# Reading a nanobody interface on Wag31, one mutation at a time

The surface in question is one flank of a helix, rich in acidic side chains but broken by greasy patches, together with the loop that follows it. It belongs to Wag31, a mycobacterial protein that helps organize cell growth at the poles. The binder is a nanobody, and its three CDR loops and part of its framework cover this surface. Every structure and every verdict on binding below was computed; none was measured in the laboratory.

Target, Wag31: MGRILTAEQVSDAAFAKPPRGKFGYNEDEVDAFLDLVETALRYPTGRTLTPEDVRNAAFSDPPRGERGYNRDEVDAFLNLLEEEIRRRVTGIPRNTQPARPWNR

Starting nanobody: QVQLQESGGGLVQAGGSLRLSCVASGRGVRVLSLVWFRQAPGKERKFVAAIFRSITDYAESVKGRFTISRDNAKNTVHLQMNSLKPEDTAVYYCHSSDRKLRREYWGKGTQVTVSS

In silico complex, binder last:
């Protein structure tokens, strides 16, 4: 069973604060990267963005005075995005069998 | 508060090149990612290219012909357009958004006309 991520889910994504005593990822950098990915999901035809681009995305520490986004939550979301981009690049259809819903 | 200004459009023959620039300005503004769109008359706006740091993304129709790049010192993004075709004729817009403020910023556009 594959998951499908939509541009709306990327737009609505939210991340907790990091654990006490730890810094998260720079929020502005994560937000800007997600804007790029959201655009790719919203305008999907013939894109050159790769799953490796998502996997290799890197983010700085937050500026002084900011906690940032929880790294584990961002990383988990990026894993979902990487899988979604890979699925679209490979062209693997979600429903390859006629008229069968998810519960088959 | 964010203003985007495109430049570099013009008339060019097929096979030619143009270099577009998008300058972002505004108090305290740093545009970390930027998207180029284009719109031909009577058509809907279409994605061309996007950049975030070293990550780039292109529409298939421009792959290998267009290159997006960023000059962080000048808060400027460029679109180098090579091997231009008549179908590249459009108004080109740069676009940025802010997820937290739910704001979108668009330039006024720059006309690119490619004659055969």
């Amino acid at each position: 069973m594959g998951r499908i991520l939509t541009a709306e889910q990327v737009s609505d994504a939210a991340f907790a604060k990091p654990p006490r005593g730890k810094f998260g990822y720079n929020e502005d950098e994560v937000d800007a990267f997600l804007d790029l990915v959201e655009t790719a999901l919203r305008y999907p035809t013939g894109r050159t963005l790769t799953p490796e681009d998502v996997r290799n995305a890197a983010f700085s520490d937050p500026p002084r005075g900011e906690r940032g986004y929880n790294r584990d939550e961002v990383d988990a979301f990026l894993n979902l995005l990487e899988e979604e981009i890979r699925r679209r690049v490979t062209g693997i259809p979600r429903n390859t069998q006629p008229a069968r819903p998810w519960n088959r | 508060q964010v203003q985007l200004q495109e430049s570099g459009g013009g008339l060019v023959q097929a096979g030619g090149s143009l270099r577009l620039s998008c300058v972002a300005s505004g108090r305290g503004v740093r545009v970390l990612s930027l998207v180029w769109f284009r719109q031909a008359p009577g058509k809907e706006r279409k994605f061309v290219a996007a950049i975030f740091r070293s990550i780039t993304d292109y529409a298939e129709s421009v792959k290998g012909r267009f290159t997006i790049s960023r000059d962080n010192a000048k808060n400027t993004v460029h679109l180098q357009m090579n091997s231009l075709k008549p179908e590249d004729t459009a108004v080109y817009y740069c676009h940025s958004s802010d997820r937290k403020l739910r704001r979108e910023y668009w330039g006024k556009g720059t006309q690119v006309t490619v004659s055969s």

Residues are numbered sequentially along each chain as shown, not by an antibody scheme.

On the target, the helix offered acids (E27, D28, E29, D31, D35, E38) and nonpolar residues (A32, F33, L36), and the loop ran from Y43 to L49. In the starting model, CDR1 and CDR2 covered the nonpolar patches, CDR2 and the neighboring framework followed the loop, and basic CDR3 residues faced the acids. Each candidate below carried one or more mutations and was compared with the incumbent, the best design up to that point.

## S33->T and Y58->H

The first candidate changed S33 in CDR1 and Y58 in CDR2. S33 hydrogen-bonded to the backbone of the target's A32 and packed against that residue. Y58 packed on T48 and shared backbone hydrogen bonds with it.

Predicted binding was essentially unchanged, so the starting design remained the incumbent. T33 kept its hydrogen bond and reached target residues D35 and L36 as well, but H58 made only slight contact with the loop. A gain at one position may have offset a loss at the other.

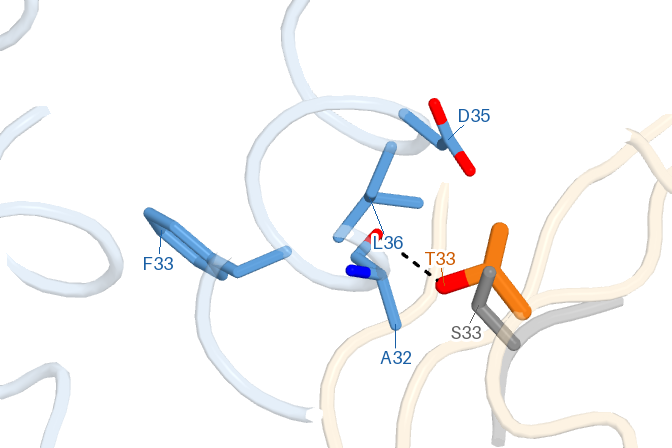
S33->T near the target's A32, F33, D35 and L36, with the old side chain in gray, the new one in orange and target residues in blue. Each close-up shows one of several predicted models, with close polar atoms joined by dashes; the text counts only contacts that most of the models share.

## I51->F, A59->T and K100->N

The next candidate altered two CDR2 residues at the edge of the contact, I51 (near L36) and A59 (near G46), along with K100 in CDR3. K100 was far busier: it formed salt bridges with the target's E27, D28 and D31.

By the score this candidate was inferior, and the incumbent stayed. F51 and T59 still touched the target only lightly, while N100 kept just a hydrogen bond to D31. Asparagine carries no charge, so the lost salt bridges probably contributed, though the mutations were not tested separately.

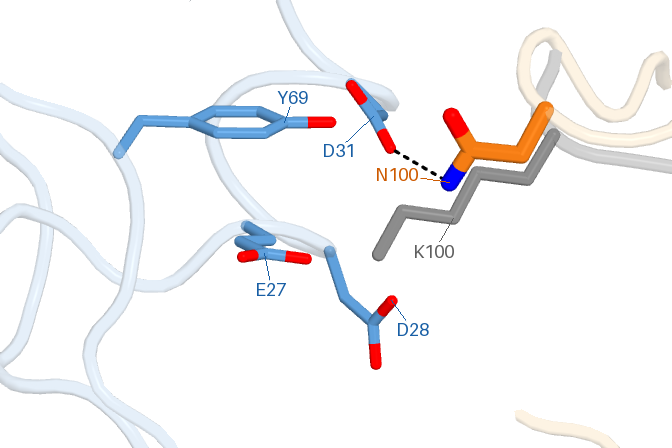
K100->N beside the target's E27, D28, D31 and Y69.

## V35->F, D57->E and Y58->S

Here V35 in CDR1 packed on the target's T39. D57 in CDR2 formed a salt bridge with R47 and hydrogen-bonded to the backbone of T48 and L49. Y58 was still the starting tyrosine, paired with T48.

Computed binding went up, and this candidate became the incumbent. F35 now packed on the target's D35, L36 and T39. E57 gave up the salt bridge but gained a hydrogen bond to T45 and packed on A40, T45, R47 and T48. S58 shared a backbone hydrogen bond with G46, and framework residues E60 and K63 settled into new contacts along the loop. The larger aromatic ring at 35 plausibly covered more nonpolar surface, but the improvement belongs to the set.

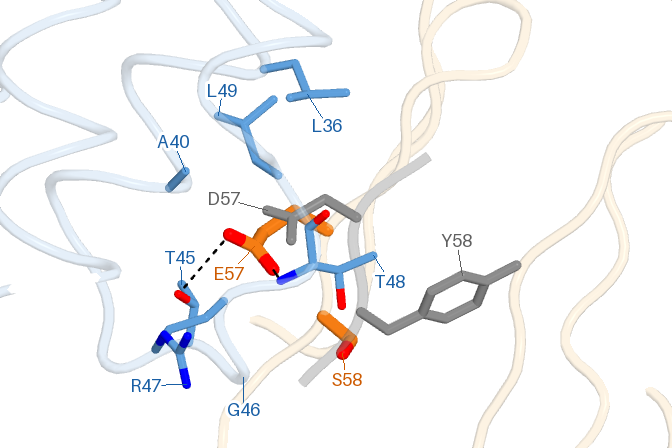
D57->E and Y58->S along the target's L36, A40, T45, G46, R47, T48 and L49.

## I55->V and S58->G

Both mutations fell in CDR2. I55 packed on the target's F33, L36 and D53, and S58 held its backbone hydrogen bond with G46.

This candidate was predicted to bind more tightly and replaced the incumbent. Yet V55 packed on the same target residues, and G58 kept the same hydrogen bond. The contacts therefore do not explain the improvement.

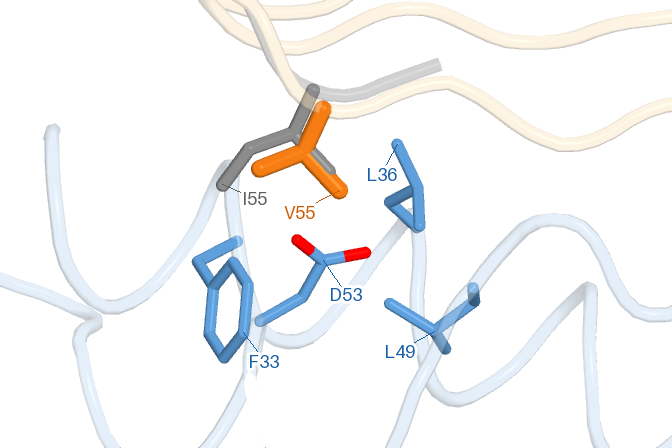
I55->V against the target's F33, L36, L49 and D53.

## S33->A and F35->V

In the incumbent, S33 packed on the target's A32, and F35 lay against D35, L36 and T39. This candidate shortened both side chains, returning position 35 to its starting valine.

Predicted affinity was far lower, and the incumbent stood. The model gave no trustworthy placement of the binder, so there were no new contacts to read. Losing the bulk of the phenylalanine may have mattered, but alanine at 33 changed at the same time.

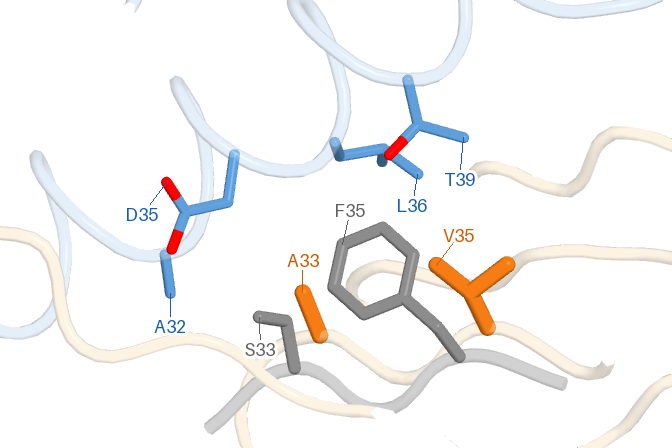
F35->V and S33->A near the target's A32, D35, L36 and T39.

## L32->F, F35->L and R53->Y

L32 in CDR1 packed on the target's D28, E29 and A32, next to F35 on its own patch. R53 in CDR2 formed a salt bridge with E29 and hydrogen-bonded to the backbone of A58.

The result was a predicted loss of binding, and the incumbent was kept. The whole binder shifted. F32 now packed only on D28, L35 made faint contact with T39 and Y43, and Y53 packed on D28, E29, A32 and the target's W102. Tyrosine brought new packing but no charge to pair with E29. With the pose moved, no single mutation can be blamed.

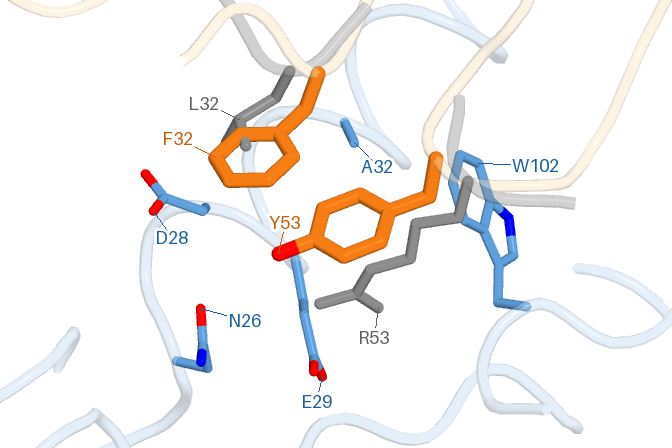
R53->Y and L32->F near the target's N26, D28, E29, A32 and W102, with the old binder laid onto the new pose.

## L32->P and S33->W

This candidate put proline and tryptophan side by side in CDR1, where L32 packed on the target's D28, E29 and A32 and S33 packed on A32.

Binding was predicted to be much weaker, leaving the incumbent in place. Again the model could not place the binder reliably. Proline restricts a backbone and tryptophan is very bulky, so either could have disturbed this snug stretch.

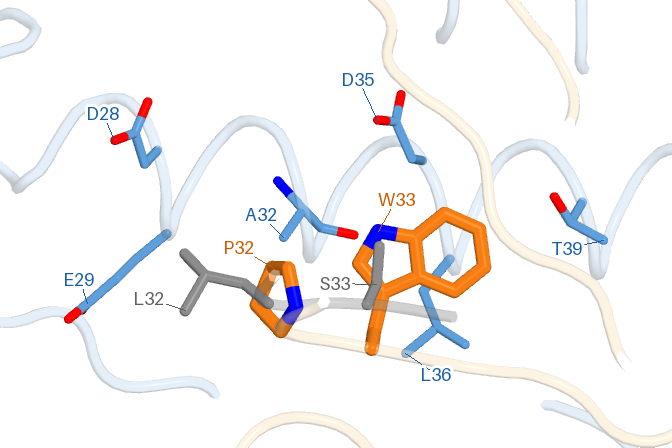
S33->W and L32->P by the target's D28, E29, A32, D35, L36 and T39.

## V55->I and R99->K

V55 packed on the target's F33, L36 and D53. R99 in CDR3 did more: it formed salt bridges with D35 and E38, hydrogen-bonded to the backbone of V10 and S11, and packed on S11, D31 and D35.

The score barely distinguished this candidate from the incumbent, which was retained. I55 kept the valine's contacts. K99 kept only packing on D31, while neighboring K100 gained a salt bridge with the target's E66. Lysine preserved the positive charge, which may be why the loss of specific contacts was tolerated.

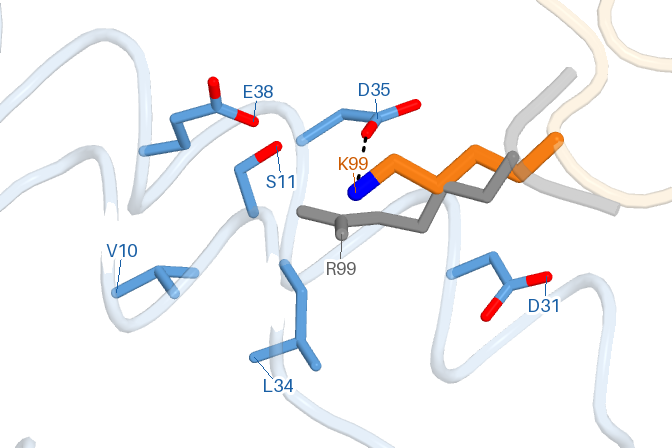
R99->K among the target's V10, S11, D31, L34, D35 and E38.

## R53->Q and G58->Y

R53 still held its salt bridge with the target's E29 and its hydrogen bond to the backbone of A58. G58 offered only a backbone hydrogen bond with G46.

The candidate was inferior by the score, so the incumbent carried on. Q53 merely grazed E29 and A58. Y58 kept the backbone hydrogen bond and packed on T48, but E60 lost its packing on P44. Uncharged glutamine could not replace the salt bridge, though the tyrosine may also have contributed to the loss.

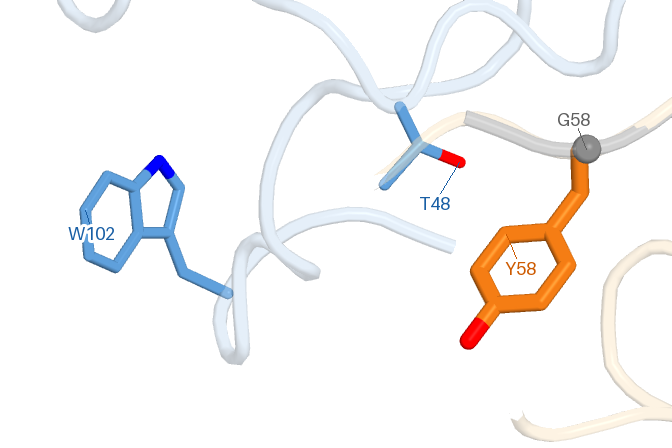
G58->Y near the target's T48 and W102.

## F35->I and F52->L

Two phenylalanines were replaced by aliphatic residues. F35 packed on the target's D35, L36 and T39, and F52 in CDR2 packed on E29, A32 and F33.

Computed binding dropped sharply, and the incumbent was unchanged. No dependable pose emerged. Losing two aromatic rings from the nonpolar center of the interface is a likely cause, but their separate shares are unknown.

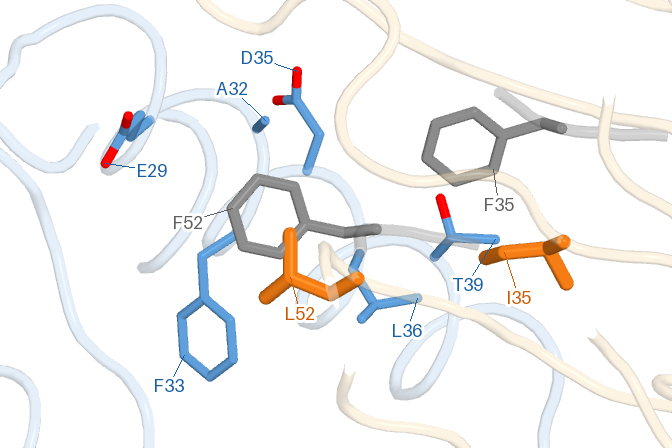
F52->L and F35->I against the target's E29, A32, F33, D35, L36 and T39.

## L32->Y, F52->M and R99->S

This candidate touched three working residues: L32 on the target's D28, E29 and A32; F52 on E29, A32 and F33; and R99, with its salt bridges to D35 and E38.

Predicted affinity was far lower, and the incumbent held. The binder's placement was once more unreliable. Serine has neither the charge nor the reach of arginine, a probable handicap facing these acids, but all three mutations were made together.

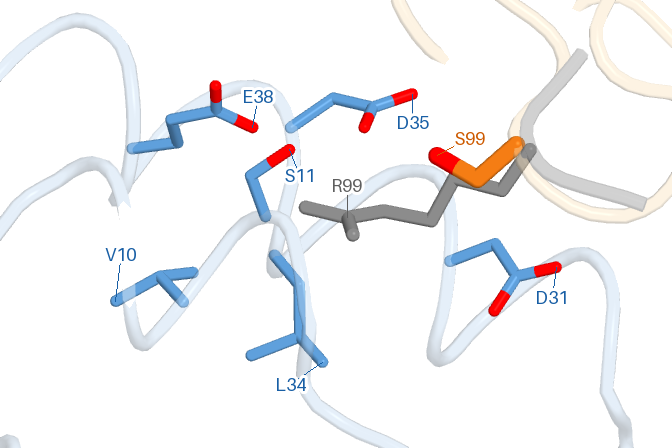
R99->S by the target's V10, S11, D31, L34, D35 and E38, with the variant laid onto the earlier design's pose.

## R53->D, G58->R and S97->N

R53 and G58 had the contacts already described. S97 in CDR3 hydrogen-bonded to the target's D35.

Predicted binding was about the same, so the incumbent remained. D53 lost all steady contact with the target, as one might expect of an acid placed near E29. R58 added a hydrogen bond to T48, and N97 kept its bond to D35 while packing on it. Those small gains may have compensated, which suggests that R53 is helpful rather than indispensable.

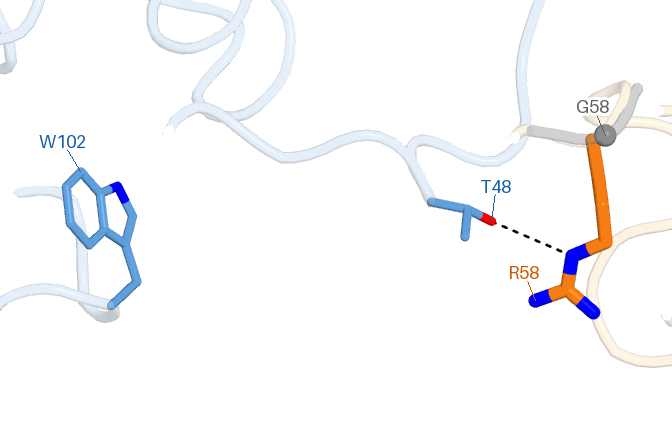
G58->R near the target's T48 and W102.

## L32->R and I51->W

L32 packed on the target's D28, E29 and A32, whereas I51 only brushed L36.

This candidate was predicted to bind far more weakly, and the incumbent stayed. No credible pose was available to show why. Arginine might have been expected to suit the nearby acids, but it also removed a nonpolar side chain, and the bulky tryptophan confuses the comparison.

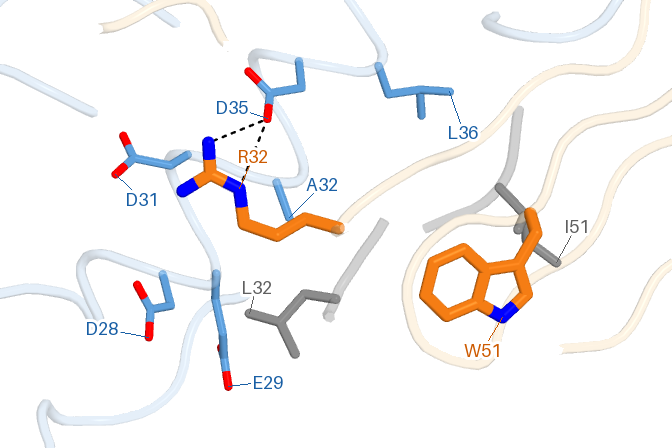
L32->R and I51->W near the target's D28, E29, D31, A32, D35 and L36.

## S33->T, V55->L and S97->R

S33 packed on the target's A32, V55 on F33, L36 and D53, and S97 hydrogen-bonded to D35.

Predicted binding improved, and this candidate became the incumbent. T33 hydrogen-bonded to the backbone of A32 and packed on A32 and D35. L55 kept the valine's contacts and added L49. R97 formed a salt bridge with E38, while K100 gained one with D31 and R102 one with D12. Added positive charge facing an acidic surface is a reasonable explanation, though the larger side chains at 33 and 55 may have helped too.

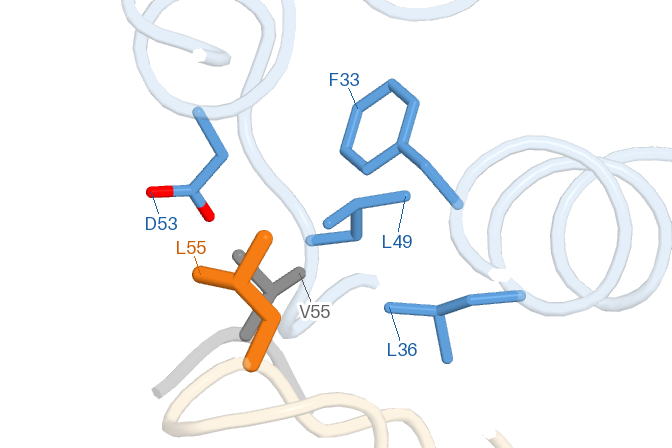
V55->L against the target's F33, L36, L49 and D53.

## R53->G, T56->P and G58->Y

R53 kept its salt bridge with the target's E29, T56 in CDR2 lightly touched L36, T48 and L49, and G58 shared its backbone hydrogen bond with G46.

The verdict was weaker predicted binding, and the incumbent survived. G53 had no steady contact, P56 still touched T48 and L49 lightly, and Y58 kept only the backbone hydrogen bond. Glycine has no side chain to replace arginine's contacts, a plausible but unisolated cause.

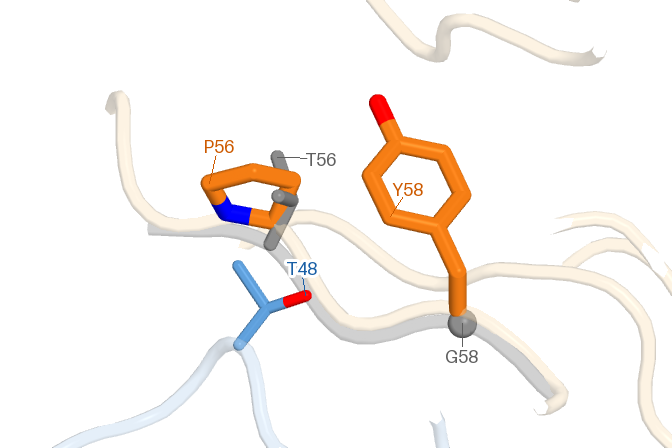
G58->Y and T56->P near the target's T48.

## L32->S, E57->D and R97->S

L32 packed on the target's D28, E29 and A32. E57 hydrogen-bonded to T45 and T48 and to the backbone of T48 and L49, and R97 formed its salt bridge with E38.

Computed binding went down, so the incumbent was final. S32 hardly met A32. D57 regained a salt bridge with R47 but lost T45, and S97 exchanged the salt bridge with E38 for a hydrogen bond to D35. Small, polar serine could not supply leucine's nonpolar packing, which probably hurt, alongside the other two changes.

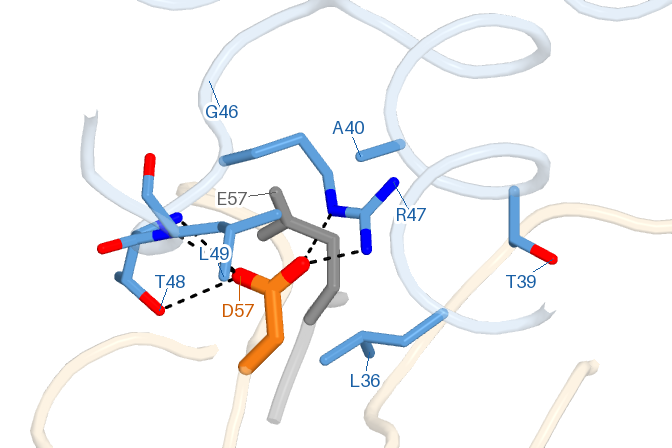
E57->D along the target's L36, T39, A40, G46, R47, T48 and L49.

## The best design

The overall best was the candidate carrying S33->T, V55->L and S97->R, built on the earlier gains. It was predicted to bind far better than the starting nanobody.

Final nanobody: QVQLQESGGGLVQAGGSLRLSCVASGRGVRVLTLFWFRQAPGKERKFVAAIFRSLTEGAESVKGRFTISRDNAKNTVHLQMNSLKPEDTAVYYCHSRDRKLRREYWGKGTQVTVSS

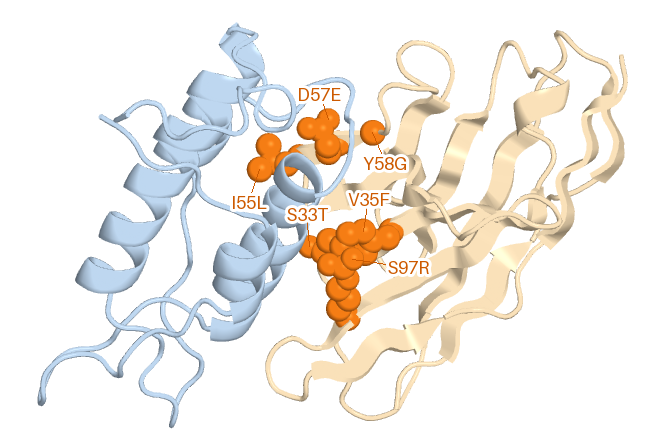
The whole final complex, with the target in pale blue, the binder in pale orange and the side chains that differ from the start as orange spheres.

## What this target wants from a binder

The predictions favor a nonpolar center. Leucine at 32 outlasted every replacement tried, and phenylalanine at 35 and 52 did the same, although always in combined tests. Position 55 accepted isoleucine, valine and leucine, with leucine in the best design. Threonine suited 33; the alanine and tryptophan variants failed alongside other mutations.

Around that center, the predictions favor positive charge facing the helix's acids: lysine at 100 and arginine at 97 and 99, with lysine tolerated at 99. Arginine at 53 looks useful but not essential. Along the loop, glutamate at 57 appeared in the better designs, and glycine at 58 sufficed because its contact comes from the backbone; tyrosine there never accompanied an improvement.

What to avoid, with the caution that combined mutations demand, is trimming the aromatic residues, putting polar, charged or rigid residues at 32, and removing positive charge from CDR3.